# A nanobody against a Mop domain-containing protein

The target was a Mop domain-containing protein from Bacteroidota, and the sequence used may represent just one of its domains. The site lay mostly on beta strands, with a few loop residues, and mixed nonpolar side chains with polar and charged ones.

Target sequence: MNILNGKIVEIKQSGALLLVKIENNNTLFTSIIIEDSEQNKQLEIGKNVRFSFKETEVIISKTSELKISLQNQIHCKVTAIAIGELLAEIILNFNQQLITSLITANACNQLGLQVNDDVVALIKTNEINIRTND

Starting nanobody: QVQLVESGGGLVQAGGSLRLSCAASGSIFSIDRMGWYRQAPGKQRELVAAIHSSGITAYADSVKGRFTISRDNAKNTVYLQMNSLKPGDTAVYYCNLLAELRSDGEEYWGQGTQVTVSS

Predicted complex (target, then binder):
Amino acid sequence: MNILNGKIVEIKQSGALLLVKIENNNTLFTSIIIEDSEQNKQLEIGKNVRFSFKETEVIISKTSELKISLQNQIHCKVTAIAIGELLAEIILNFNQQLITSLITANACNQLGLQVNDDVVALIKTNEINIRTND
Amino acid sequence: QVQLVESGGGLVQAGGSLRLSCAASGSIFSIDRMGWYRQAPGKQRELVAAIHSSGITAYADSVKGRFTISRDNAKNTVYLQMNSLKPGDTAVYYCNLLAELRSDGEEYWGQGTQVTVSS
């Protein structure tokens, strides 16, 4: 599980949907959530929150400036790689913070990933969960 | 509830060594990652080293070759061996734990231990 801290800087609502923008170290993350819990109703601009996303939901691209629907495009450096039989664990550094991506061994080999590569981590807005720091 | 206890900080001359330890206690289902961050006065907190449950390690470029992270899974303890210390390594060092308790992962921080490297 990836966990980061940030501050809510924008909230937009349409029906039960909330679009939330969170600033982490001058980088914006976007999450889309359903406002159907008391915890989600406590979200407000300026609040410090934790946000999380699964390692399996972190896509890696060696190409920057992609024209795709993944709104969270995070510039990272590869700091470690562990390749197993089926899966590869990729450790990314983002502004002194760690993001882990779990991809197939084949995908890792096809991308030619190496330690110190500059990459883009891609995370879909609906895969980001938000929690208050109660 | 999870608690982190750091030890091993202190004052050391440049070129010297210190060994930090951090023990995790409480109801922990599994540990995903343990690590060390540091923060000097007026600076942003930065990654030093981390060790994942798989055994994979990550280091900041500034400490590669000088610092070694290791863990004892039976004790839920992480160690940071710091060799060839420089005055620029002076900071508060924080233990970091990413763990699963029951359902989702939780992140925990220690209180920090001061490391001071004199020239």

All the structures and binding effects described here came from computation, and none was measured. Residues are numbered sequentially along each chain, without an antibody numbering scheme. Every substitution was made in the nanobody, and each step was compared with the working design, the best one up to that point.

## CDR2 and the surface around target Ile91

We began with His52→Met. The histidine had packed against target Ile91 and formed a hydrogen bond with target Thr100. With this substitution, the nanobody was predicted to bind far more readily, and it became the working design. Methionine gave up the hydrogen bond but kept the packing, which suggested that a flexible, nonpolar side chain suited this spot better than a polar ring.

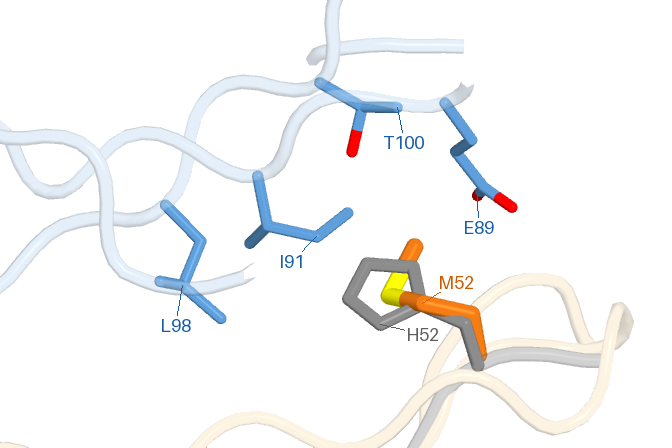
His52→Met near target Glu89, Ile91, Leu98 and Thr100, with the old side chain gray, the new one orange and target residues blue. Here and below, any dashes link polar atoms that lie close in one sampled model; only those that persist from model to model count as bonds in the text.

Nearby, Ile56→Ser replaced a side chain resting on target Ala82 and Glu89. Predicted engagement fell, so isoleucine stayed. Serine made a hydrogen bond to Glu89, but that apparently did not repay the lost nonpolar contact.

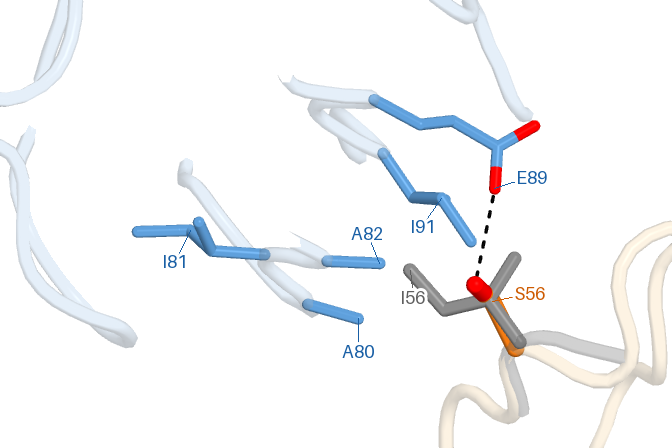
Ile56→Ser beside target Ala80, Ile81, Ala82, Glu89 and Ile91.

## The CDR3 and CDR1 contacts

In CDR3, Gly105→His added a side chain where there had been only a backbone hydrogen bond to target Arg131. The variant outperformed the working design in the model and took its place. Histidine kept that bond and also packed on target Met1 and Ile3, probably gaining from surface that glycine could not reach.

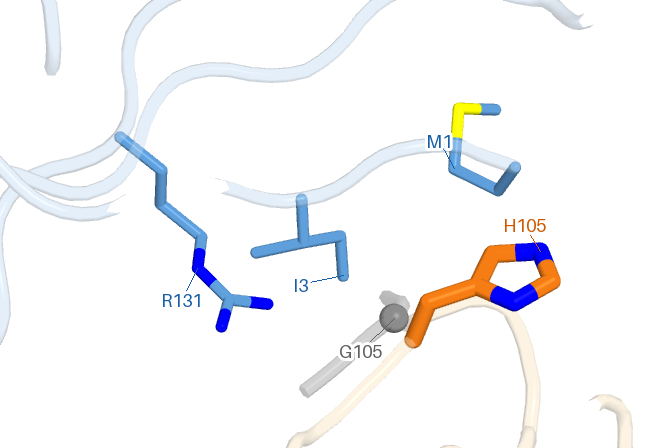
Gly105→His with target Met1, Ile3 and Arg131.

Arg33→His altered a CDR1 residue that lay against target Leu98. The predicted hold on the target was much weaker, and arginine was retained. The variant could not be placed on the target with confidence, so we had no new contacts to read. Perhaps the shorter ring could not replace arginine's long hydrocarbon stem.

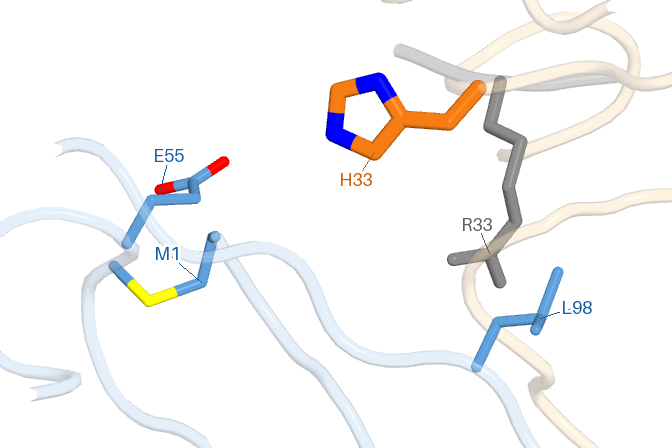
Arg33→His near target Met1, Glu55 and Leu98.

The paired substitutions Arg33→Asn/Glu107→Asp shortened that same arginine and a CDR3 glutamate that only grazed target Asn5 and Arg50. The nanobody was now expected to bind far less readily, and we kept neither. Its placement was again uncertain. Losing the arginine was a plausible cause, but this step could not separate the two effects.

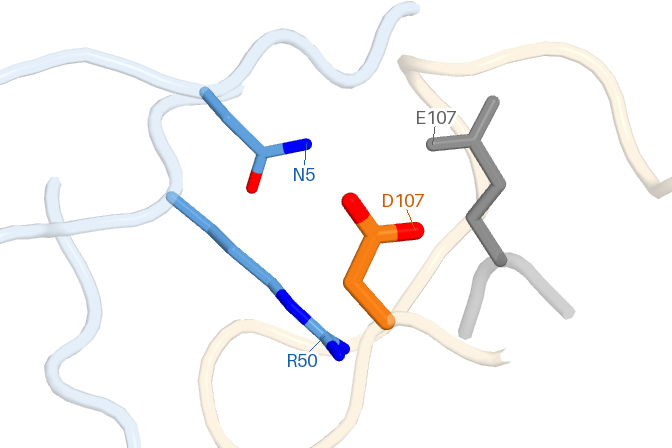
Glu107→Asp near target Asn5 and Arg50, with the variant laid onto the earlier design's pose.

The nanobody had its own Leu98, in CDR3, packed against target Ile3. We tried Leu98→Ser, and computed engagement dropped sharply, so leucine remained. Serine only brushed target Met1 and Ile3. Nanobody Glu107 picked up a hydrogen bond to target Asn5, but this seemed a poor exchange for the hydrophobic contact.

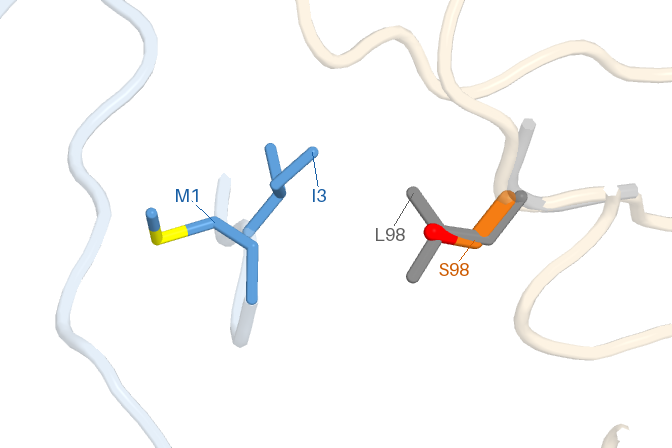
Nanobody Leu98→Ser beside target Met1 and Ile3.

Asp104→Trp put a large aromatic ring in place of a salt bridge to target Arg131. The variant roughly matched the working design in predicted binding and was not adopted. Tryptophan packed against the same arginine, so either one interaction compensated for the other or neither contributed much.

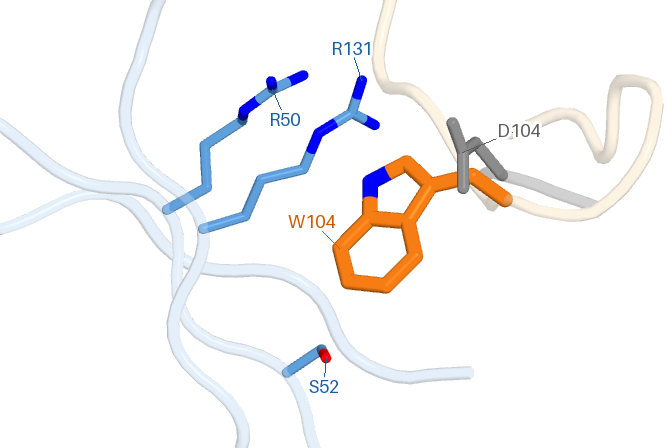
Asp104→Trp with target Arg50, Ser52 and Arg131.

## The residues around target Leu98

Back in CDR2, Ala50→Ile enlarged a residue that made only slight contact with target Leu98. The modelled hold was far weaker, and we stayed with alanine. Isoleucine did pack on target Ile91 and Leu98, so added contact was no guarantee of improvement. Its branched side chain may have crowded a tight space.

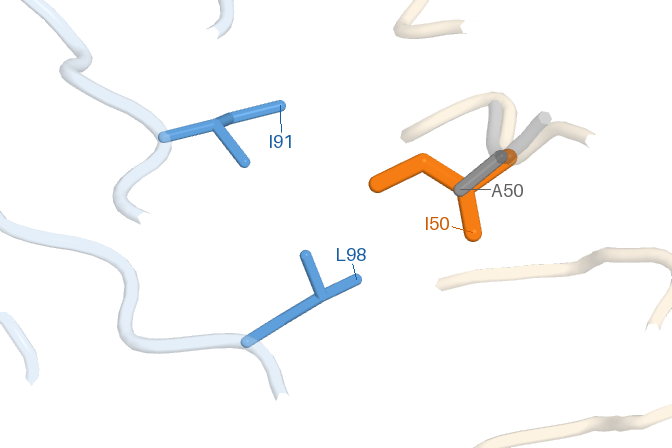
Ala50→Ile beside target Ile91 and Leu98.

Ala58→Met lengthened another small side chain, one that lightly touched target Thr79, Ala80 and Ile91. This nanobody was predicted to bind less readily and was set aside. Methionine packed against target Thr79 and Leu98. Those contacts did not explain the loss, though limited room was again a possibility.

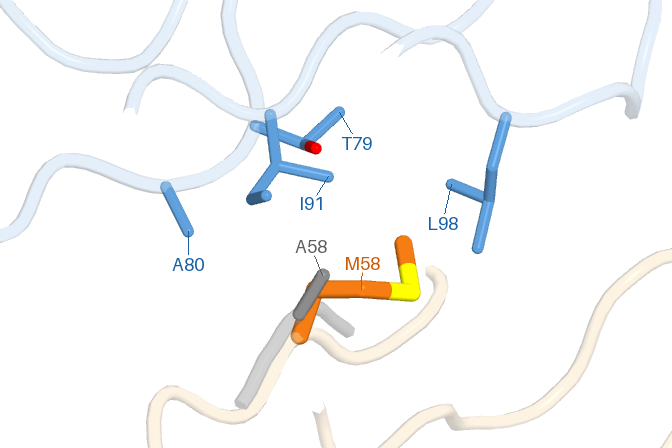
Ala58→Met among target Thr79, Ala80, Ile91 and Leu98.

With Arg33→Pro, we returned to the arginine lying on target Leu98. Predicted engagement was greatly reduced, and the working design stood. No reliable bound arrangement emerged. Proline restricts the backbone, but the similar result with histidine suggested that the model depended on arginine's reach or charge.

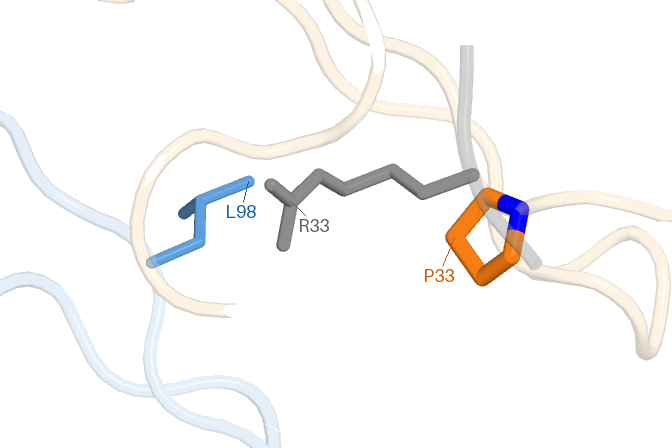
Arg33→Pro near target Leu98, with the variant laid onto the earlier design's pose.

## Across CDR2 and CDR3

Ile56→Ala/Ala58→Lys changed two neighbors. In the working design, the isoleucine covered target Ala80, Ile81, Ala82 and Ile91, while the alanine just reached target Thr79, Ala80 and Ile91. The working design remained much the better predicted binder, so both stayed. The variant's position on the target was unresolved. Lost packing, a long charged side chain on a largely nonpolar surface, or both could have been responsible.

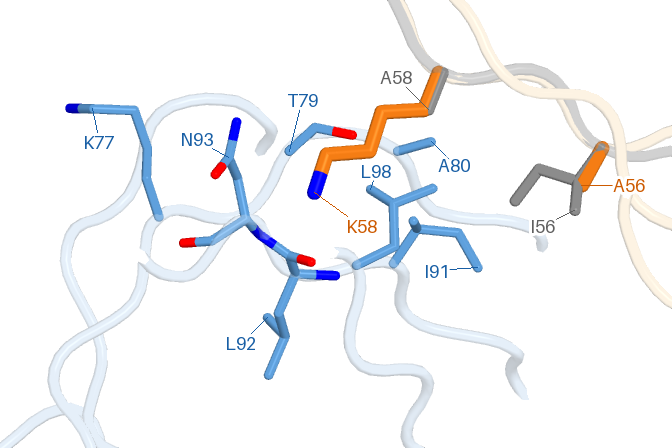
Ile56→Ala/Ala58→Lys near target Thr79, Ala80, Ile91 and Leu98, with the variant laid onto the earlier design's pose.

Ile56→Leu/Asp104→Gly reshaped the side chain on that same patch and removed the aspartate paired with target Arg131. The computed hold was stronger, and both substitutions entered the working design. Leucine retained the isoleucine's partners and added target Glu89, while nanobody Ala58 now packed on target Ile91. Glycine made no lasting contact. A closer CDR2 fit or a more flexible CDR3 might have helped, but neither substitution was tested alone.

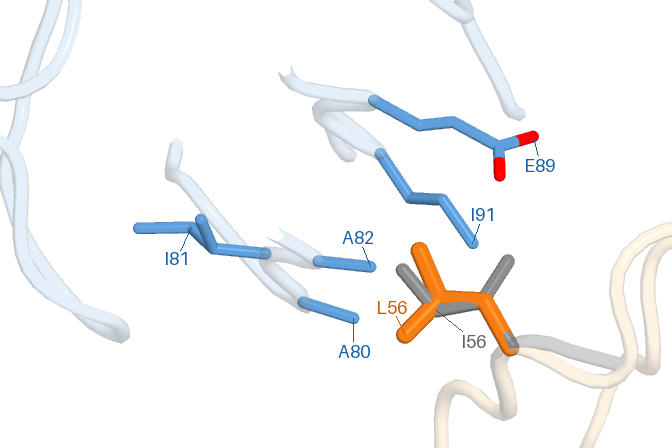
Ile56→Leu against target Ala80, Ile81, Ala82, Glu89 and Ile91.

Ser103→Asp placed a negative charge where serine had only skimmed target Arg131. The nanobody was predicted to bind about as before, and we kept serine. Aspartate formed no salt bridge and remained marginal, probably too far out for its charge to matter.

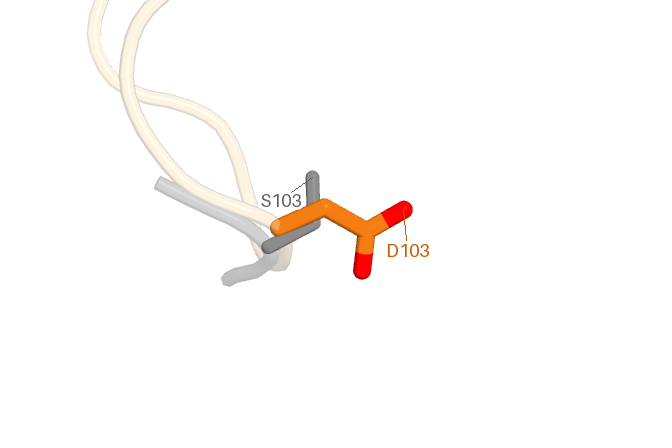
Ser103→Asp, with no target residue close enough to be drawn.

Ala50→Gly removed the methyl group that grazed target Leu98. Modelled engagement was reduced, so alanine was kept. Glycine still made faint contact with that leucine, leaving no obvious explanation. Together with the isoleucine result, this suggested that a methyl group was about the size the space allowed, or that glycine loosened the backbone.

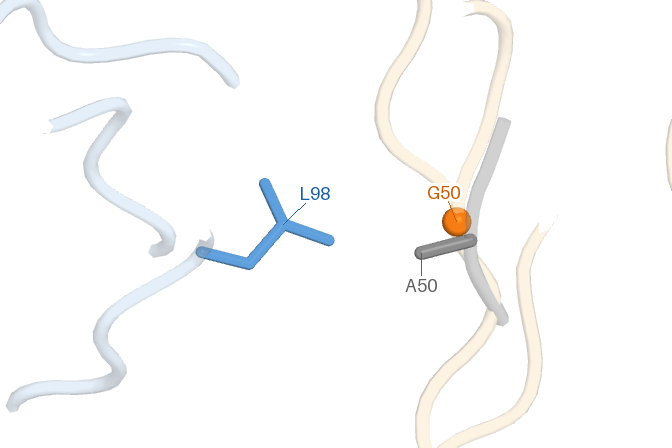
Ala50→Gly beside target Leu98.

Leu56→Trp/Glu107→Gln enlarged the residue covering target Ala80, Ile81, Ala82, Glu89 and Ile91, and neutralized a glutamate in slight contact with target Asn5. In the prediction, the working design far outperformed this variant, and it was retained. The variant could not be positioned reliably. Tryptophan may have been too bulky, although the lost charge could also have mattered.

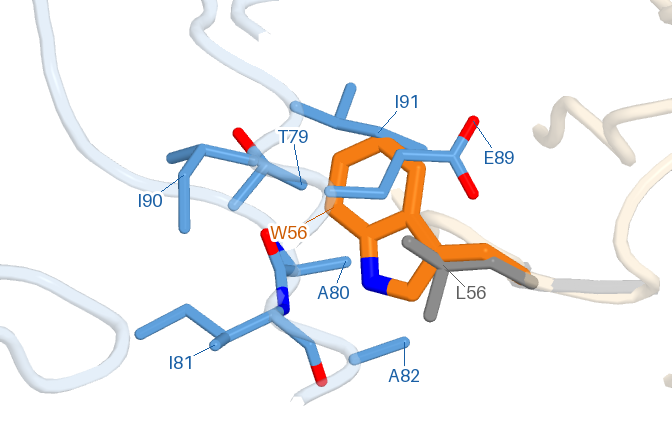
Leu56→Trp near target Ala80, Ile81, Ala82, Glu89 and Ile91, with the variant laid onto the earlier design's pose.

Leu98→Lys put a charged side chain in place of the nanobody leucine resting on target Ile3. The predicted hold was much weaker, and leucine stayed. Lysine formed a hydrogen bond to the backbone of Ile3, while nanobody Ala58 lost its packing on target Ile91. As with serine, a polar contact seemed unable to replace the hydrophobic one.

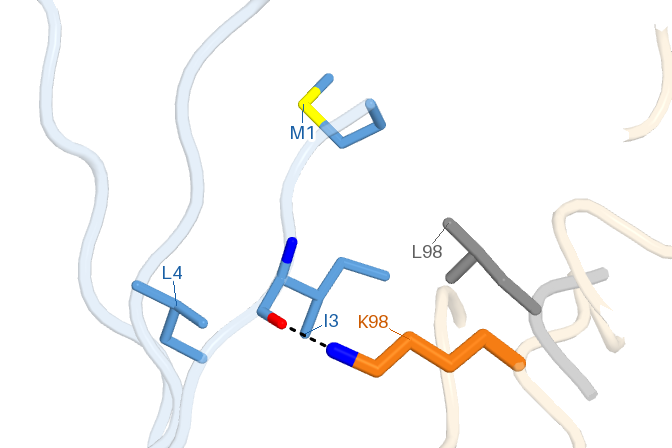
Nanobody Leu98→Lys with target Met1, Ile3 and Leu4.

## The complete interface

The best design overall carried His52→Met/Ile56→Leu/Asp104→Gly/Gly105→His. It was predicted to bind far better than the starting nanobody, and its interface was modelled with confidence.

Final nanobody: QVQLVESGGGLVQAGGSLRLSCAASGSIFSIDRMGWYRQAPGKQRELVAAIMSSGLTAYADSVKGRFTISRDNAKNTVYLQMNSLKPGDTAVYYCNLLAELRSGHEEYWGQGTQVTVSS

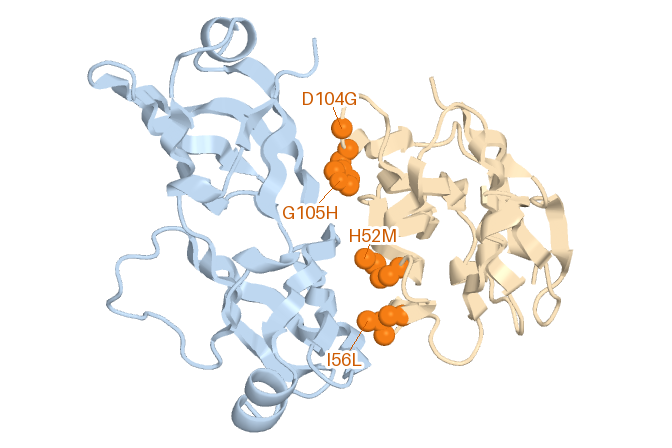
The whole final complex, with the target pale blue, the nanobody pale orange and side chains that differ from the start shown as orange spheres.

So what did this target want from a binder? The predictions favored well-fitted nonpolar packing. On the nanobody, that meant Met52 against target Ile91, a medium-sized aliphatic residue such as Leu56 over target Ala80 to Ala82, and Leu98 against target Ile3. They also favored Arg33 on target Leu98, His105 reaching target Met1, and small alanines at nanobody positions 50 and 58. Positions 103 and 104 were more permissive.

Several supporting contacts were never varied. Nanobody Glu106 formed salt bridges with target Arg50 and Arg131, and Ser54 made a hydrogen bond to target Glu89. In the framework, Glu46 and Leu47 met target Gln96, with Leu47 also packing on target Leu98.

For the nanobody, the predictions argued against replacing Arg33, enlarging either alanine, removing the methyl group at position 50, or trading the packing at positions 56 and 98 for a hydrogen bond.